User: The target is an antibiotic biosynthesis monooxygenase from an unclassified Variovorax.

Target sequence: MTKRNTEKILRTYGFWILSSLRDECREFLEATTLKELIGSPGNLRSVALFRDQEDGTVEVVIMALWDSMDSVKAFLGKQDLRKPRIDPTIDAKLFDREPYVRQYSLSDPDALALIPPSWR

Starting nanobody, numbered sequentially along the chain: QVQLQESGGGLVQPGGSLRLSCAASGRGSGGYRSSWFRQAPGKEREFVAVANWDRGITFYADSVQGRFTVSRDDAKNTVYLQMNSLKPEDTAVYYCAIRVYDDFGYYIRYWGQGTQVTVSS

Backbone model:
Amino acid sequence: MTKRNTEKILRTYGFWILSSLRDECREFLEATTLKELIGSPGNLRSVALFRDQEDGTVEVVIMALWDSMDSVKAFLGKQDLRKPRIDPTIDAKLFDREPYVRQYSLSDPDALALIPPSWR
Amino acid sequence: QVQLQESGGGLVQPGGSLRLSCAASGRGSGGYRSSWFRQAPGKEREFVAVANWDRGITFYADSVQGRFTVSRDDAKNTVYLQMNSLKPEDTAVYYCAIRVYDDFGYYIRYWGQGTQVTVSS
Repeated sequence: MTKRNTEKILRTYGFWILSSLRDECREFLEATTLKELIGSPGNLRSVALFRDQEDGTVEVVIMALWDSMDSVKAFLGKQDLRKPRIDPTIDAKLFDREPYVRQYSLSDPDALALIPPSWR
Repeated sequence: QVQLQESGGGLVQPGGSLRLSCAASGRGSGGYRSSWFRQAPGKEREFVAVANWDRGITFYADSVQGRFTVSRDDAKNTVYLQMNSLKPEDTAVYYCAIRVYDDFGYYIRYWGQGTQVTVSS
């Protein structure tokens, strides 16, 4: 129980946009969401992933890797751990989104050594 | 498990109209995200329309924009595809599909069996 606060934590959140918004979305995330995540104490790496869908939408996944659960809680403050932090005006522009953030603990502290440096 | 049944296909002359129905039954149709695809003989399956009913957003393939309209009747748990100004190139088997999340957080797409639409003189 107490050791879980020292485990590395991966958080992901997925949403979908119309493909015409792909470049706008990438620029927005890089300038705001990713910048805030990367600048937060204990954030090890954050990226946005984009995957074209067959129906003219793009799946977007934000991944944030944290050094501990304490760092996640410090970032979220009083916010529900399961709920994404989405500006309502941005939320209105999404075609669809996951209801909750997904959270994973790393079971092996050396697992990051297997990740290509360009991913880190 | 979700089951989908399409109906309303048939033979129609160019310029005519048809209304396809897709009745959904079963538990787990959360998200209310519906789509239509079509497949002509010897061709790859083609996107036609997608809708997120909870958000009120619809999107159409360029080839059908302005001619096809997707709608839903919540009381009947049924999605419709209104097809107007039909052309011979609209001839295909039309499939409805929905997306839901499974218990593990992966989305799953359920497909109907398809309904034939034939547009010819």

All structures, and all gains or losses in binding, are computed rather than measured.

The binder's Asn52 rests against target Phe95 and hydrogen-bonds to its backbone and to Asp96, while binder Phe59 contacts target Leu18 and Gly56. Does N52L/F59L leave affinity intact?

Reply: No, predicted affinity drops sharply, and no reliable binding pose emerges. Leucine's side chain cannot make asparagine's hydrogen bonds, which may matter, but this design doesn't separate the two mutations. The starting nanobody remains our reference.

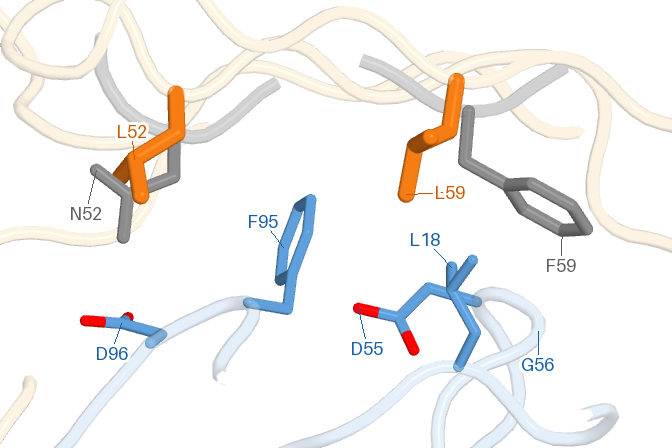
N52L/F59L, with old side chains in gray, new ones in orange, and target residues including Leu18, Phe95 and Asp96 in blue. Each close-up shows one of several predicted models, with close polar atoms joined by dashes; only those that persist from model to model count as bonds in the text.

User: In CDR3, Tyr101 lies against target Glu98 and Pro99, and binder Arg109 forms a salt bridge with target Glu54. How would Y101F/R109K change the interaction?

Reply: It is predicted to strengthen it, so this becomes the reference. Phe101 keeps both contacts and adds target Trp16, while Lys109 preserves the bridge. Binder Phe37 gains contact with target Asp55, though Asn52 loses its bond to target Asp96. A less polar ring may suit Trp16, but either mutation could be responsible.

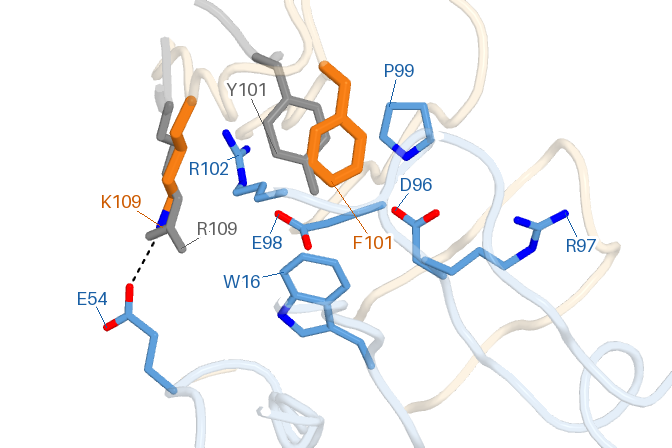
Y101F/R109K with target Trp16, Glu54, Glu98 and Pro99.

User: Binder Gly31 has no steady contact. Arg33 bridges to target Asp55 and Asp96, hydrogen-bonds to Thr57 and touches Phe95; binder Val50 meets target Asp55 and Phe95. What does G31N/R33K/V50Y do to affinity?

Reply: It lowers predicted affinity and shifts the pose. Asn31 makes no lasting contact, Lys33 keeps only target Asp96, and Tyr50 touches target Phe95 and bonds to its backbone. Lysine probably cannot span as many partners as arginine, and tyrosine's bulk may contribute to the shift.

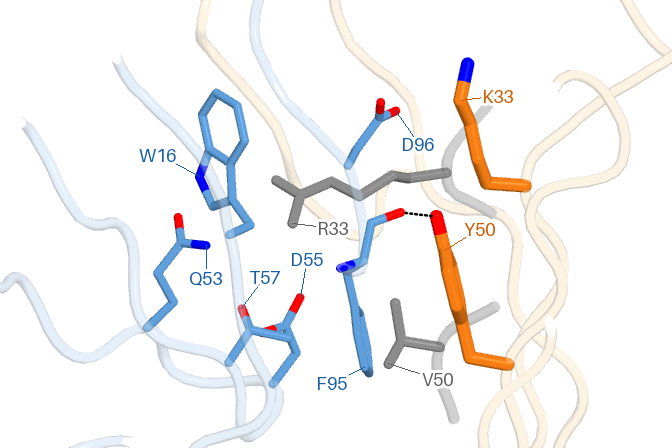
R33K/V50Y with target Asp55, Thr57, Phe95 and Asp96.

User: Binder Tyr107 leans on target Trp16. Does Y107P preserve affinity?

Reply: Predicted affinity actually increases, and Y107P joins the reference. Pro107 only grazes target Arg102, while binder Arg33 loses its bridge to target Asp96 and binder Phe37 leaves target Asp55. These contacts don't explain the gain; proline might favor a useful CDR3 shape.

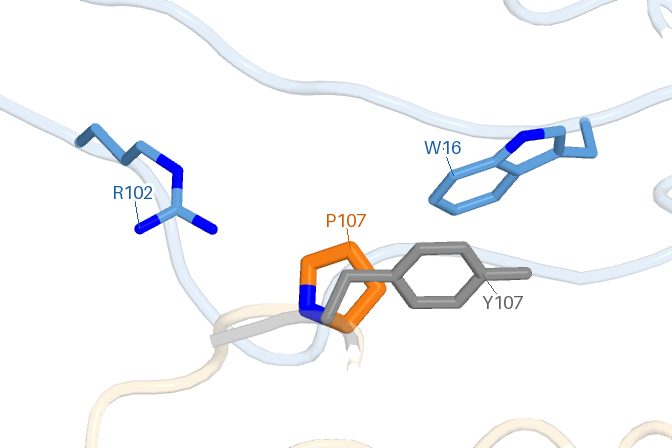
Y107P with target Trp16 and Arg102.

User: Binder Asp103 just brushes target Tyr100. How would D103E change the interaction?

Reply: It likely wouldn't, by the prediction, so the reference stays. Glu103 has no steady target contact, suggesting that the acid's length matters little here.

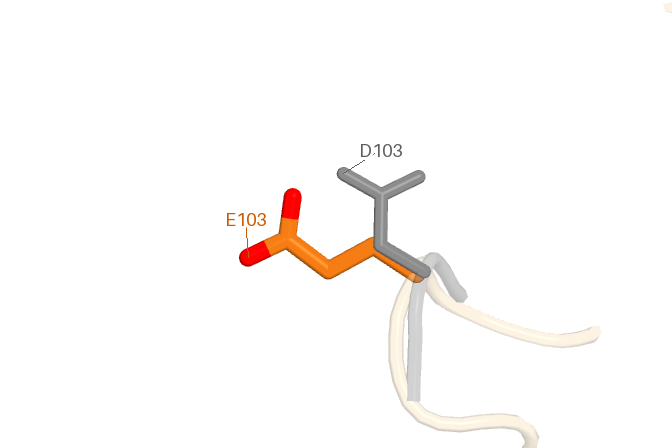
D103E, with no target residue near enough to draw.

User: Binder Phe104 lightly touches target Tyr100 and Arg102. What does F104R do to affinity?

Reply: Nothing meaningful; computed affinity holds steady, and the mutation isn't kept. Arg104 only skims target Tyr100, so this position seems peripheral enough to accept a ring or a charge.

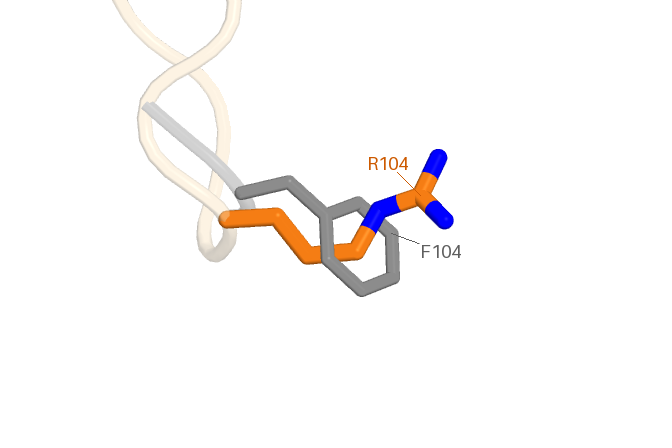
F104R, with no target residue within drawing distance.

User: Binder Arg33 now contacts target Trp16 and Phe95 and bridges to Asp55. Binder Ile57 also touches Phe95, and Gly105 makes a backbone hydrogen bond with target Arg102. Does R33T/I57D/G105L leave affinity intact?

Reply: No, predicted affinity falls steeply, and the binder can't be placed with confidence. Plausible causes include the lost positive charge, an acid beside the greasy target Phe95, and a bulky replacement for glycine, but none is isolated.

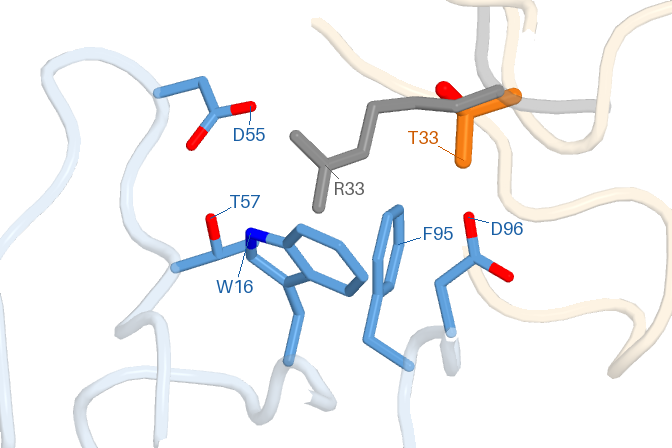
R33T laid onto the reference pose, with target Trp16, Asp55, Phe95 and Asp96.

User: Binder Phe101 sits against target Trp16, Arg97, Glu98 and Pro99. Binder Phe104 grazes target Tyr100 and Arg102, and Gly105 bonds to that arginine. How would F101Y/F104L/G105I change the interaction?

Reply: It would greatly weaken modelled binding, leaving no dependable pose. The starting binder docked with Tyr101, and position 104 accepted arginine, so G105I is the main suspect, though unproven. A branched side chain could distort the backbone that meets target Arg102.

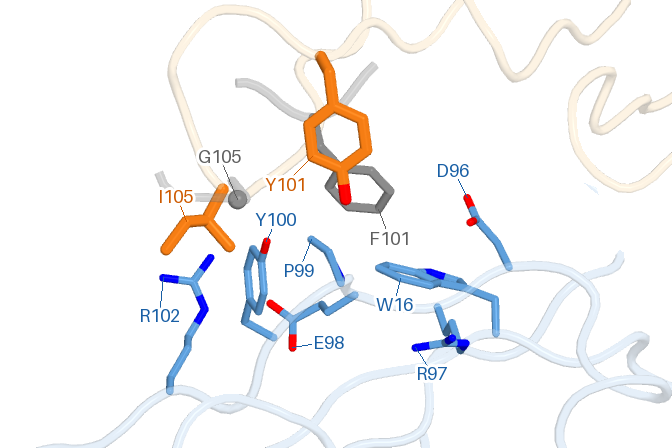
F101Y/G105I with target Trp16, Glu98, Pro99 and Arg102.

User: In the binder, Gly28 has no steady contact, Asp103 brushes target Tyr100, and Tyr106 rests on target Arg102. What does G28I/D103E/Y106N do to affinity?

Reply: It raises predicted affinity, and all three mutations enter the reference. Ile28 has no stable partner, Glu103 brushes target Tyr100, and Asn106 hardly reaches target Arg102. Binder Arg33 regains its bridge to target Asp96, so the benefit may be indirect, through loop shape. D103E alone was neutral, which points to the other mutations or the combination.

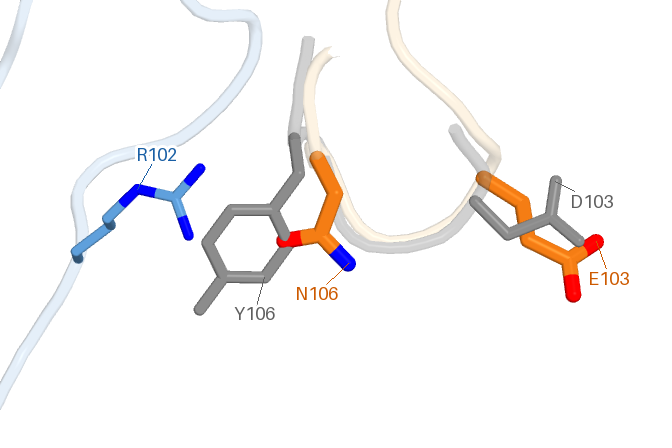
D103E/Y106N with target Arg102.

User: Binder Val50 contacts target Asp55 and Phe95, binder Phe104 skims target Tyr100, and Gly105 still bonds to target Arg102. Does affinity survive V50R/F104I/G105I?

Reply: No, it is predicted to drop heavily, with no trustworthy pose. Arginine may be too large for valine's place, despite the nearby acid. G105I also appears in a large loss again, but their effects can't be separated.

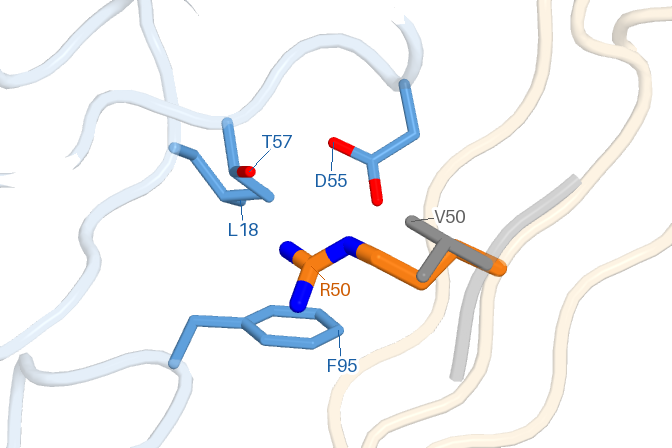
V50R laid onto the reference pose, with target Leu18, Asp55, Thr57 and Phe95.

User: Binder Arg33 engages target Trp16, Asp55, Thr57, Phe95 and Asp96. Binder Arg99 lies on target Trp16 and bridges to Asp96. How would R33N/R99M change the interaction?

Reply: It is expected to weaken it. Asn33 retains only contact with target Phe95 and a hydrogen bond to Asp96, which Met99 scarcely reaches. Binder Lys109 also loses its bridge to target Glu54. Removing two positive charges probably leaves this acidic patch poorly matched.

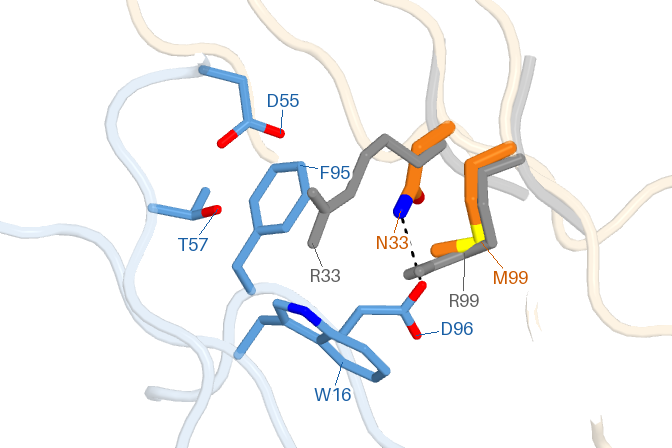
R33N/R99M with target Trp16, Asp55, Thr57, Phe95 and Asp96.

User: Binder Asn52 touches target Phe95 and hydrogen-bonds to its backbone. What does N52L alone do to affinity?

Reply: It lowers predicted affinity greatly. Leu52 fits against target Phe95 and Asp96, but the hydrogen bond disappears, as does binder Lys109's bridge to target Glu54. Nonpolar contact apparently can't replace that bond. This mutation could account for the N52L/F59L loss by itself.

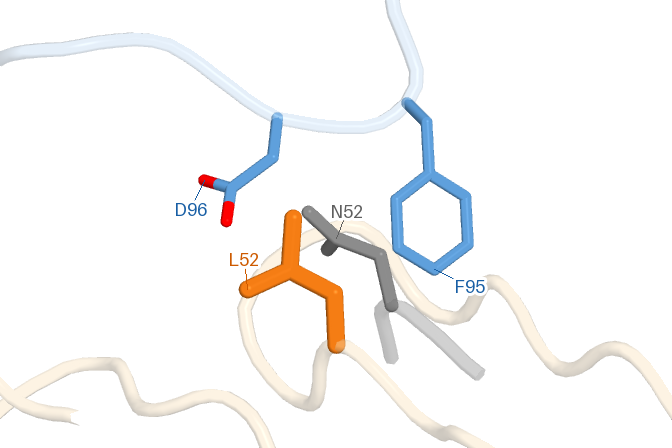
N52L with target Phe95 and Asp96.

User: Binder Val50 sits against target Asp55 and Phe95. Does V50I leave affinity intact?

Reply: Yes, predicted affinity is intact, and the reference keeps valine. Ile50 holds both contacts, although binder Arg33 loses its bond to target Thr57. There seems to be room for one more carbon, but no reward for it.

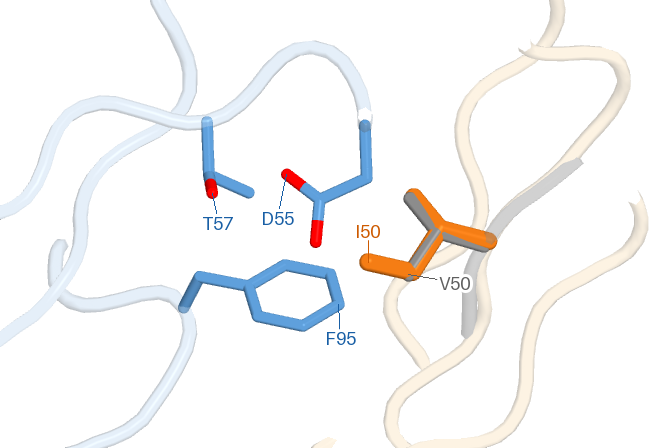
V50I with target Asp55, Thr57 and Phe95.

User: Given binder Asn52's contact with target Phe95 and its bond to that backbone, how would N52D change the interaction?

Reply: It would weaken it severely in the prediction, with no convincing pose. Aspartate has nearly the same shape, but lacks the amide's hydrogen-bond donor and brings negative charge near target Asp96. Together with N52L, this suggests the position needs a donor.

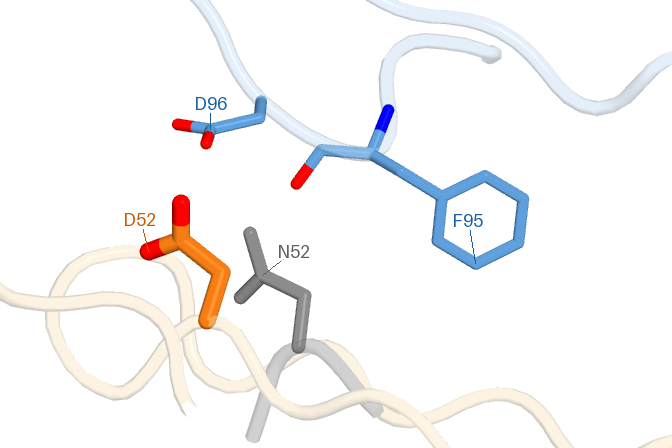
N52D with target Phe95 and Asp96.

User: Binder Arg33 and Arg99 both contact target Trp16 and Asp96, with the former also reaching Asp55, Thr57 and Phe95. Binder Gly105 bonds to target Arg102. What does R33A/R99I/G105D do to affinity?

Reply: It lowers computed affinity drastically, and the pose becomes uncertain. Neither replacement for arginine can form a salt bridge, and losing glycine may strain the loop; each could contribute.

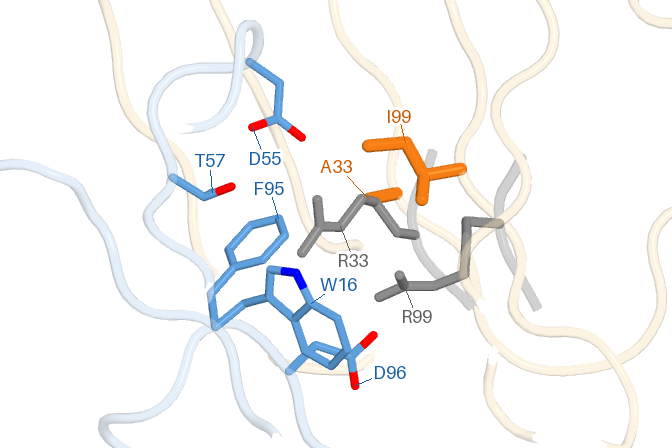
R33A/R99I with target Trp16, Asp55, Phe95 and Asp96.

User: Binder Arg99 rests on target Trp16 and pairs with Asp96. Does R99G alone preserve affinity?

Reply: No, predicted affinity drops. Gly99 makes no steady contact, binder Arg33 loses its bond to target Thr57, and binder Lys109 loses its bridge to target Glu54. Arg99 thus appears to matter in its own right, perhaps also by steadying other contacts.

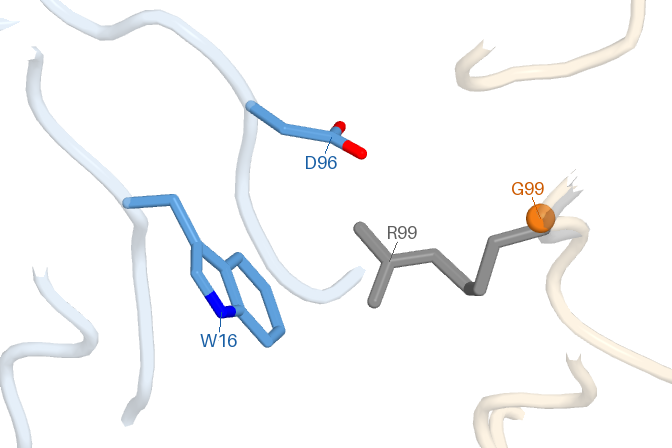
R99G with target Trp16 and Asp96.

User: Which design comes out best, and what does this target want from a binder?

Reply: The best carries G28I/Y101F/D103E/Y106N/Y107P/R109K. It has a confidently modelled interface and is predicted to bind far better than the start.

Its sequence: QVQLQESGGGLVQPGGSLRLSCAASGRISGGYRSSWFRQAPGKEREFVAVANWDRGITFYADSVQGRFTVSRDDAKNTVYLQMNSLKPEDTAVYYCAIRVFDEFGNPIKYWGQGTQVTVSS

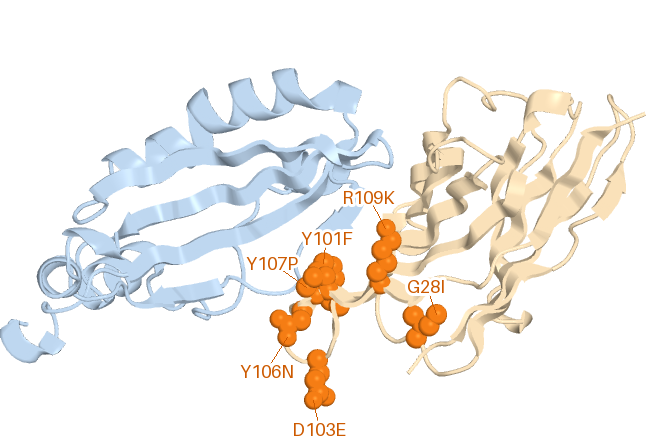
The final complex, with the target pale blue, the binder pale orange, and side chains that differ from the start as orange spheres.

The predictions favor binder arginines at 33 and 99, matching the target's Asp55 and Asp96 patch while lying against Trp16. Around target Phe95, they favor a hydrogen-bond-donating asparagine at binder position 52 and a compact hydrophobic residue, valine or isoleucine, at 50. In CDR3, they favor the pairing of Phe101 against target Trp16 and Pro99 with Lys109 at target Glu54, along with Gly105 beside target Arg102 and proline at 107.

Binder Phe37, Arg45, Phe47, Arg55, Ile57 and Phe59 complete the modelled interface, though none is tested alone. Positions 103 and 104 look tolerant.

The predictions argue against leucine or aspartate at 52 and against removing the arginines facing the acidic patch. Large residues at 50 and replacements for Gly105 also look risky, although that evidence, like the evidence for Arg33, comes only from combined mutations.